# Nanobody variants against a monooxygenase

Target monooxygenase: MGKTFLYTEIQAAVPFDQFDWHQVNTALKTAPGLIRKTWLSGIGTHTIGGFYEFDSAENALAFAQGPFAEEARRAGAPATTRLFDGDIVKDASIDLNSPYYT

Starting nanobody, numbered sequentially along its chain: EVQLVESGGGLVQPGGSLRLSCAASGFTGSIIGMAWYRQAPGKGRELVAGIGFFGSTDYADSVKGRFTISRDNAKNTLYLQMNSLRPEDTAVYYCAAKVYYKGRPSGDYDYWGQGTLVTVSS

Computed backbone of the complex, before any changes:
Amino acid sequence: MGKTFLYTEIQAAVPFDQFDWHQVNTALKTAPGLIRKTWLSGIGTHTIGGFYEFDSAENALAFAQGPFAEEARRAGAPATTRLFDGDIVKDASIDLNSPYYT
Amino acid sequence: EVQLVESGGGLVQPGGSLRLSCAASGFTGSIIGMAWYRQAPGKGRELVAGIGFFGSTDYADSVKGRFTISRDNAKNTLYLQMNSLRPEDTAVYYCAAKVYYKGRPSGDYDYWGQGTLVTVSS
Repeated sequence: MGKTFLYTEIQAAVPFDQFDWHQVNTALKTAPGLIRKTWLSGIGTHTIGGFYEFDSAENALAFAQGPFAEEARRAGAPATTRLFDGDIVKDASIDLNSPYYT
Repeated sequence: EVQLVESGGGLVQPGGSLRLSCAASGFTGSIIGMAWYRQAPGKGRELVAGIGFFGSTDYADSVKGRFTISRDNAKNTLYLQMNSLRPEDTAVYYCAAKVYYKGRPSGDYDYWGQGTLVTVSS
């Protein structure tokens, strides 16, 4: 399976504007198959998340089950991950000016 | 193959400080966690400090407030700053790494260094 989106959300100790994202971004630049990430800040949920684009479902799943799952366990924080097929939605997404298809 | 090489051990007086380094090389995947373990003679190996992919840290109760783990991603180097050293900190210190391309968490780290000896003695 090709283009894959990964949604993550984890309960955060601080709002995003008090979160030091620089170290996280440095690590993310080494993640196999990661194309891009948009950071998410939960409205009313006290959560920080991400919308990731990966080149394959295998790489997205490996990230979710490896680095992300380890972080959630180490922090002791509730977390959610979901994977989405990015290819089957291409035409519908382009019609609404999605930036993830070029 | 991944190699982990520790340095910075030595003899130090109680109350002193040391900084351990662990140089990592040979990666074919991303490290999802690194840690320092130690083993005193005749004892089991115990976790000292760990650092995750995203930079979160954890510490053994016996070293909290005295030891600081850090990682320099540009140099692929793990550090352990050890302050206020005590005789009971005497041990061989090992660097360990868990890698991403295996795709599953395990109970143990995948790669280990040869160790560096720290002796805290008056």

All structures, and all verdicts on whether a replacement strengthens, weakens or preserves binding, are computed rather than measured.

## 1. Positions 54 and 98

What happens when the binder takes F to R at position 54, in CDR2, and K to T at position 98, in CDR3?

Result: Predicted binding is reduced, so the starting design remains the reference, the design on which the next candidate is built. Neither can be placed reliably on the target, so contacts cannot explain the difference.

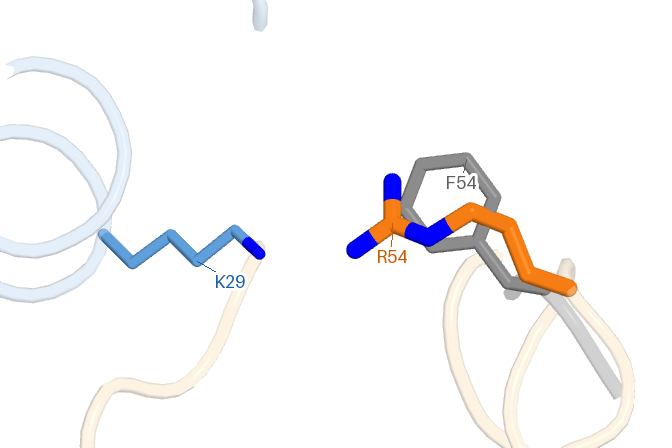
F to R at position 54 near target K29, with the old binder overlaid on the new pose (old side chain gray, new one orange, target residues blue). Each close-up shows one of several predicted models, with close polar atoms joined by dashes; a bond that most other predictions lack is treated as absent in the text.

## 2. Positions 54 and 109

How does F to I at position 54 fare alongside Y to Q at position 109, in CDR3?

Result: This candidate is predicted to bind more weakly, and the reference stays. Two aromatic rings are removed, but without a dependable pose neither loss can be tied to a contact.

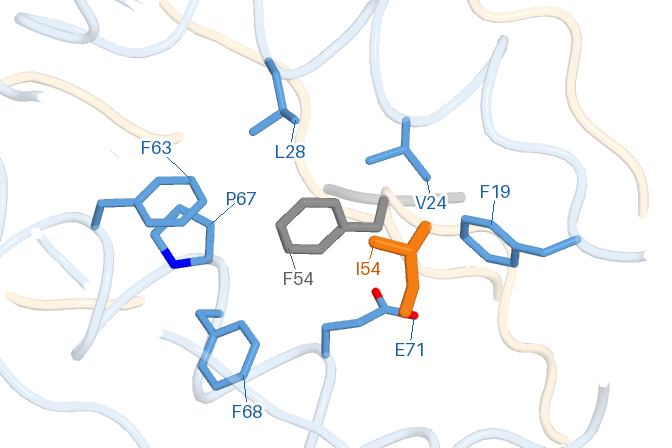
F to I at position 54, with target V24, L28, F63 and F68.

## 3. Position 54

What does F to H at position 54 do alone?

Result: It reduces predicted binding and is dropped. The pose is still uncertain, but this isolated replacement suggests that the position prefers a hydrophobic ring to a smaller, more polar one.

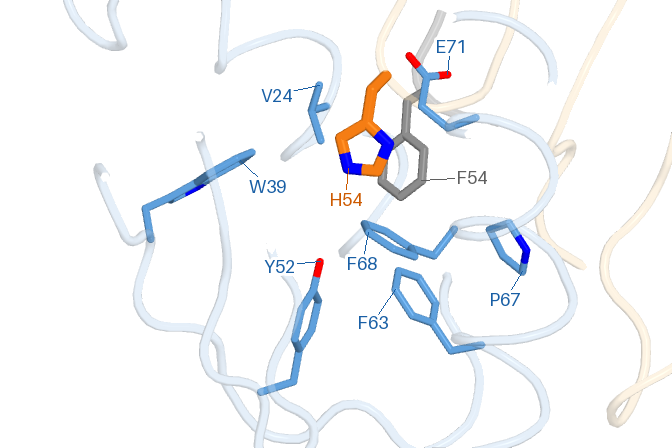
F to H at position 54, with target V24, W39, F63 and F68.

## 4. Position 102

What is the effect of K to G at position 102, in CDR3?

Result: Predicted binding is improved, and this candidate becomes the reference. The binder now takes a credible pose, with G102 just brushing target P32, N59 and A62. Since glycine contributes so little contact, the gain may come from removing a long, charged side chain or from letting the loop bend more freely.

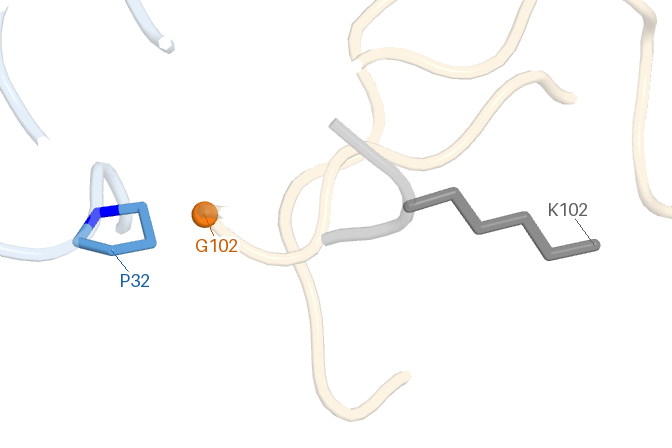
K to G at position 102 near target P32, with the old binder overlaid on the new pose.

## 5. Positions 52 and 102

What follows from G to H at position 52, in CDR2, together with G to W at position 102?

Result: Weaker binding is predicted, so both glycines stay. In the reference, binder G52 grazes target E71 and R74, and binder G102 also lies close to the surface. The candidate has no reliable pose, perhaps because one or both sites lack room for a ring.

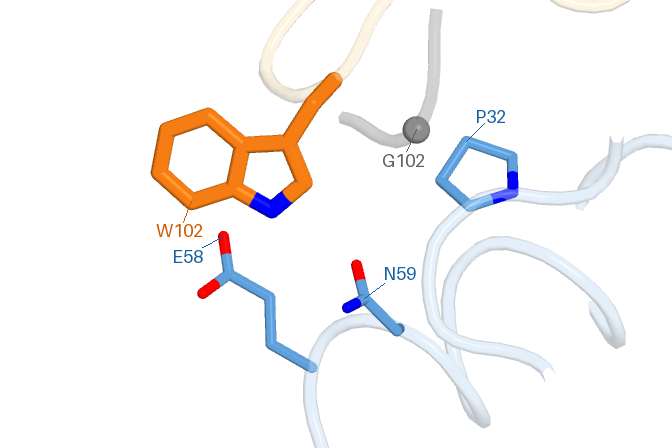
G to W at position 102, overlaid on the reference pose near target P32, E58 and N59.

## 6. Positions 30 and 53

How does the binder respond to S to K at position 30, in CDR1, and F to Y at position 53, in CDR2?

Result: Predicted binding is greatly reduced, and the reference is kept. There, binder S30 hydrogen-bonds to target T30, while binder F53 rests against target A27, L28, F63 and P67. A tyrosine hydroxyl may be costly to bury in that nonpolar patch, and lysine may not reproduce serine's short-range bonds. The candidate's placement is too uncertain to tell.

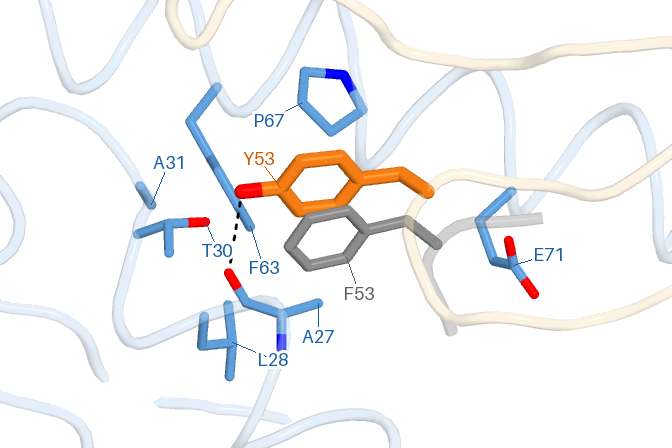
F to Y at position 53, with target A27, L28, F63 and P67.

## 7. Positions 54 and 100

What comes of pairing F to Q at position 54 with Y to I at position 100, in CDR3?

Result: The candidate is predicted to bind far more weakly and is set aside. In the reference, binder F54 nestles against target V24, F63, F68 and E71. Binder Y100 covers target P32, A62, F63 and P67 and hydrogen-bonds to the F63 backbone. Polar glutamine seems a poor match for the largely hydrophobic site around F54, but either replacement could explain why the pose becomes unreliable.

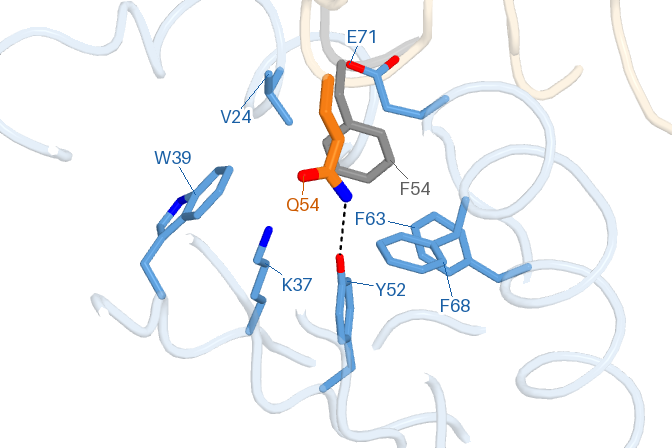
F to Q at position 54, with target V24, W39, F63 and F68.

## 8. Positions 30 and 51

Where does a candidate rank with S to H at position 30 and I to Q at position 51, in CDR2?

Result: Predicted binding falls sharply, and neither replacement is kept. The hydrogen bonds from binder S30 to target T30 may be lost, though no trustworthy pose shows this. Binder I51 only skims target R74; this position usually faces a nanobody's core, so glutamine might unsettle the loop from within.

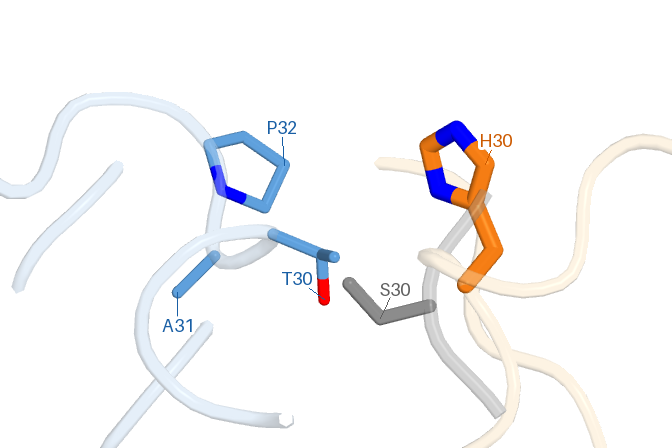
S to H at position 30, overlaid on the reference pose near target T30, A31 and P32.

## 9. Position 33

What does G to D at position 33, in CDR1, do?

Result: Tighter binding is predicted, and D33 joins the reference. Glycine makes no lasting target contact, whereas aspartate forms a salt bridge with target R74, which apparently outweighs the like charge of nearby target E70.

Neighboring contacts shift too. Binder I31 takes over from I32 against target P67, binder Y100 gains target G66 and loses P32, and binder S30 gives up a hydrogen bond to target T30.

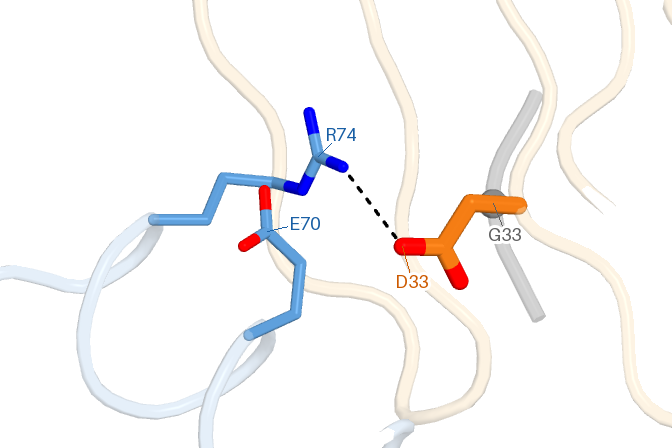
G to D at position 33, with target E70 and R74.

## 10. Positions 56 and 58

How do S to G at position 56 and D to K at position 58, both in CDR2, affect the design?

Result: Predicted binding is reduced, and the reference stands. Binder G56 keeps a backbone hydrogen bond to target E71 but lacks serine's side-chain bond to it and its packing against target E71, R74 and A75. Binder K58 still touches target R74, but a like charge replaces the salt bridge. Either loss could matter, and a new backbone hydrogen bond from binder S30 to target T30 does not appear to compensate.

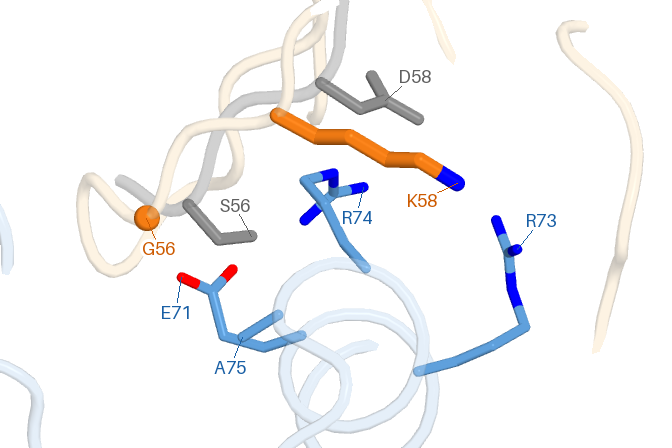
S to G at position 56 and D to K at position 58, with target E71, R74 and A75.

## 11. Positions 30 and 31

What happens with S to G at position 30 and I to P at position 31, both in CDR1?

Result: Predicted binding is essentially unchanged, so the reference is retained. Binder S30 makes only glancing contact with target T30 in this reference, while G30 hydrogen-bonds to it through the backbone. Binder P31 keeps isoleucine's contacts with target F63 and P67 but loses A31, and binder F54 gains target P67. These small gains and losses may cancel.

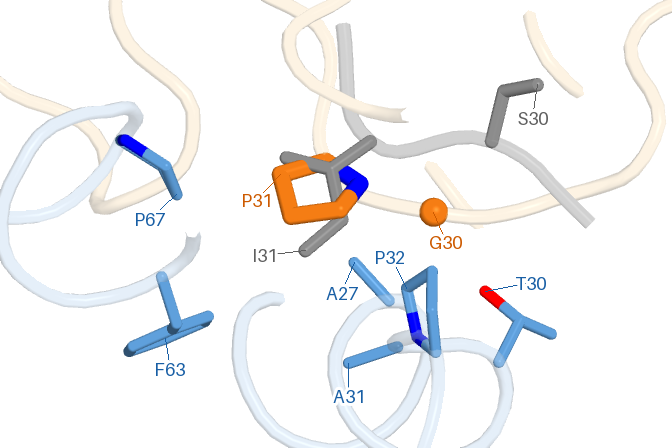
S to G at position 30 and I to P at position 31, with target T30, A31, F63 and P67.

## 12. Positions 32 and 100

What is the outcome of I to Y at position 32, in CDR1, with Y to T at position 100?

Result: The candidate is predicted to bind more tightly and becomes the reference. Binder I32 has no persistent target contact, but Y32 lies against target G66, P67 and E70, the patch that binder Y100 covers in the outgoing reference. The smaller T100 only grazes target A62, and binder I31 loses target P67.

One tyrosine thus seems to take over from another, on a helix where glycine leaves room for a flat ring. The two replacements may depend on each other.

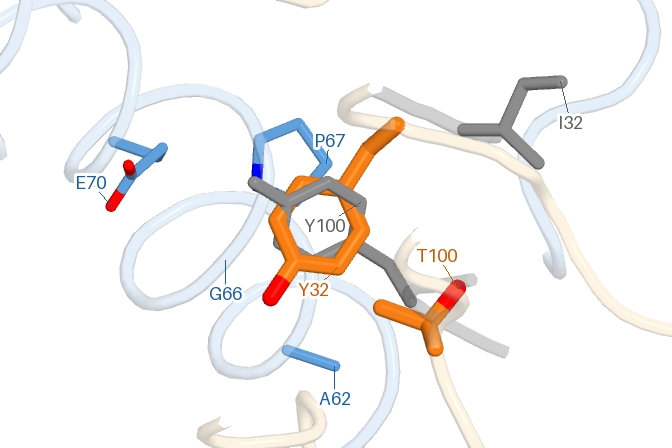
I to Y at position 32 and Y to T at position 100, with target A62, G66, P67 and E70.

## 13. Positions 52 and 100

How does G to F at position 52 fare with T to N at position 100?

Result: Much weaker binding is predicted, and both are discarded. The original residues make only faint contacts, G52 with target E71 and R74 and T100 with target A62, yet the candidate has no dependable pose. Phenylalanine may crowd the target helix, though a cost from asparagine cannot be excluded.

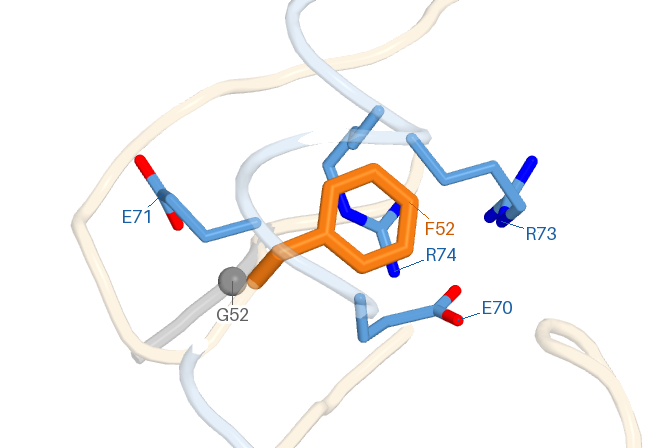
G to F at position 52, overlaid on the reference pose near target E70, E71 and R74.

## 14. Position 52

What does G to P at position 52 do by itself?

Result: Predicted binding is greatly reduced, so G52 stays. Glycine's light touch on target E71 and R74 gives way to an uncertain pose. Proline adds bulk and restricts the backbone, so the loop probably needs glycine's small size or flexibility. That also fits the candidates carrying histidine and phenylalanine here.

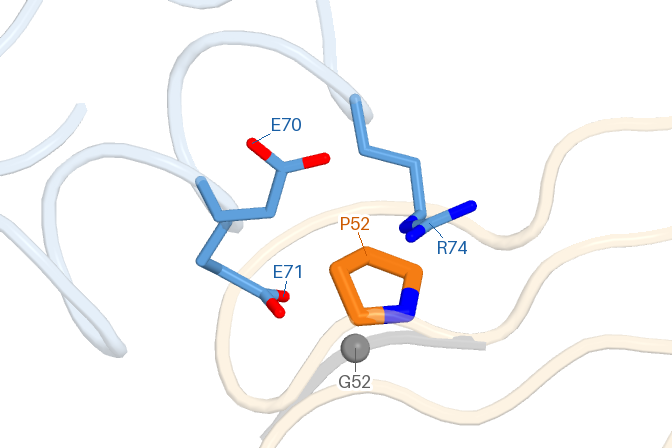
G to P at position 52, overlaid on the reference pose near target E70, E71 and R74.

## 15. Position 33

What follows from D to N at position 33?

Result: The candidate is predicted to bind far more weakly, and D33 is kept. Aspartate sits against target E70 and pairs with target R74, a salt bridge that neutral asparagine cannot form. Charge therefore seems important, but it may not be the whole explanation: this candidate has no reliable pose, whereas an earlier reference with uncharged G33 has one.

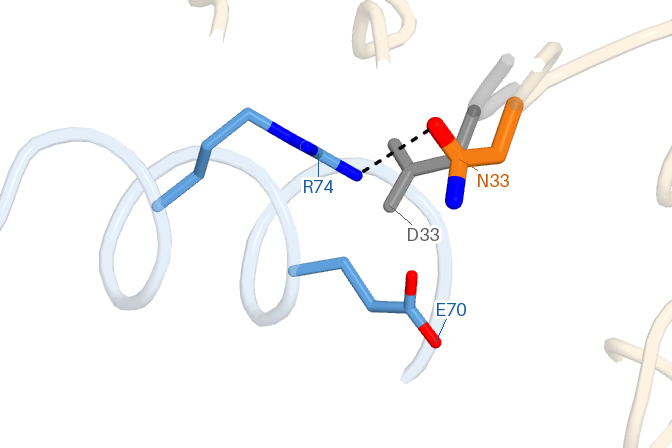
D to N at position 33, with target E70 and R74.

## 16. Positions 100 and 105

How do T to I at position 100 and P to Y at position 105, both in CDR3, compare with the reference?

Result: Predicted binding is improved, and both are carried forward. Where threonine scarcely reaches target A62, binder I100 fits against target P32, A62, F63 and P67. Binder Y105 keeps proline's contacts with target Q65 and G66, adds A62 and hydrogen-bonds to the Q65 backbone. The binder's backbone also gains hydrogen bonds, from F53 to target E71 and from G103 to target N59. Fuller coverage of this mostly nonpolar surface plausibly explains the gain, though neither replacement is tested alone.

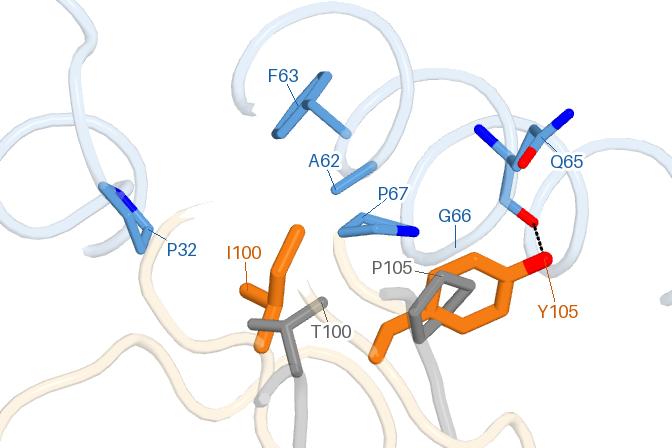
T to I at position 100 and P to Y at position 105, with target P32, A62, F63, Q65, G66 and P67.

## The resulting design

Candidate 16 ranks best overall, with predicted binding far better than the start's and an interface modelled with moderate confidence. It differs from the start in carrying Y32, D33, I100, G102 and Y105.

Final nanobody: EVQLVESGGGLVQPGGSLRLSCAASGFTGSIYDMAWYRQAPGKGRELVAGIGFFGSTDYADSVKGRFTISRDNAKNTLYLQMNSLRPEDTAVYYCAAKVIYGGRYSGDYDYWGQGTLVTVSS

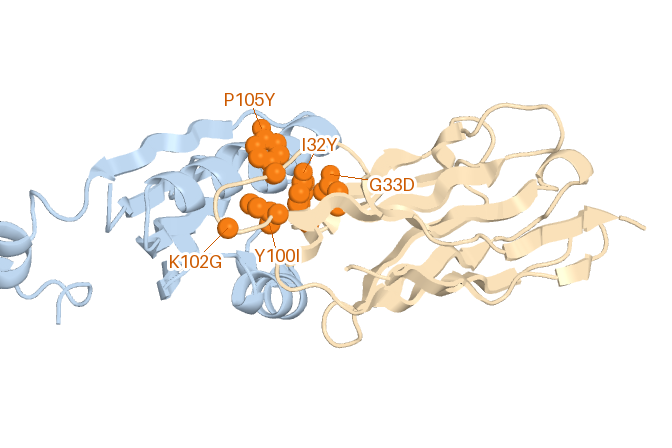
The final complex, with the target pale blue, the binder pale orange and side chains that differ from the start as orange spheres.

## What this target wants from a binder

The predictions favor hydrophobic side chains on the mostly helical surface around target F63 and P67: phenylalanines at binder positions 53 and 54, and isoleucine at 100 in the company of tyrosines at 32 and 105. Those tyrosines cover the neighboring surface around target G66.

Beside this patch, they favor complementary polar groups. Binder D33 and D58 pair with target R74, and binder K98 with target E70. Target E71 accepts hydrogen bonds from binder S56 and the CDR2 backbone.

Glycine is preferred at binder positions 52 and 102, while positions 30 and 31 tolerate a glycine and proline pair. The predictions argue against replacing F54, putting bulk or proline at 52, or neutralizing D33. Tyrosine at 53, glutamine at 51, glycine at 56 and lysine at 58 also look unfavorable, although each is seen only alongside another replacement.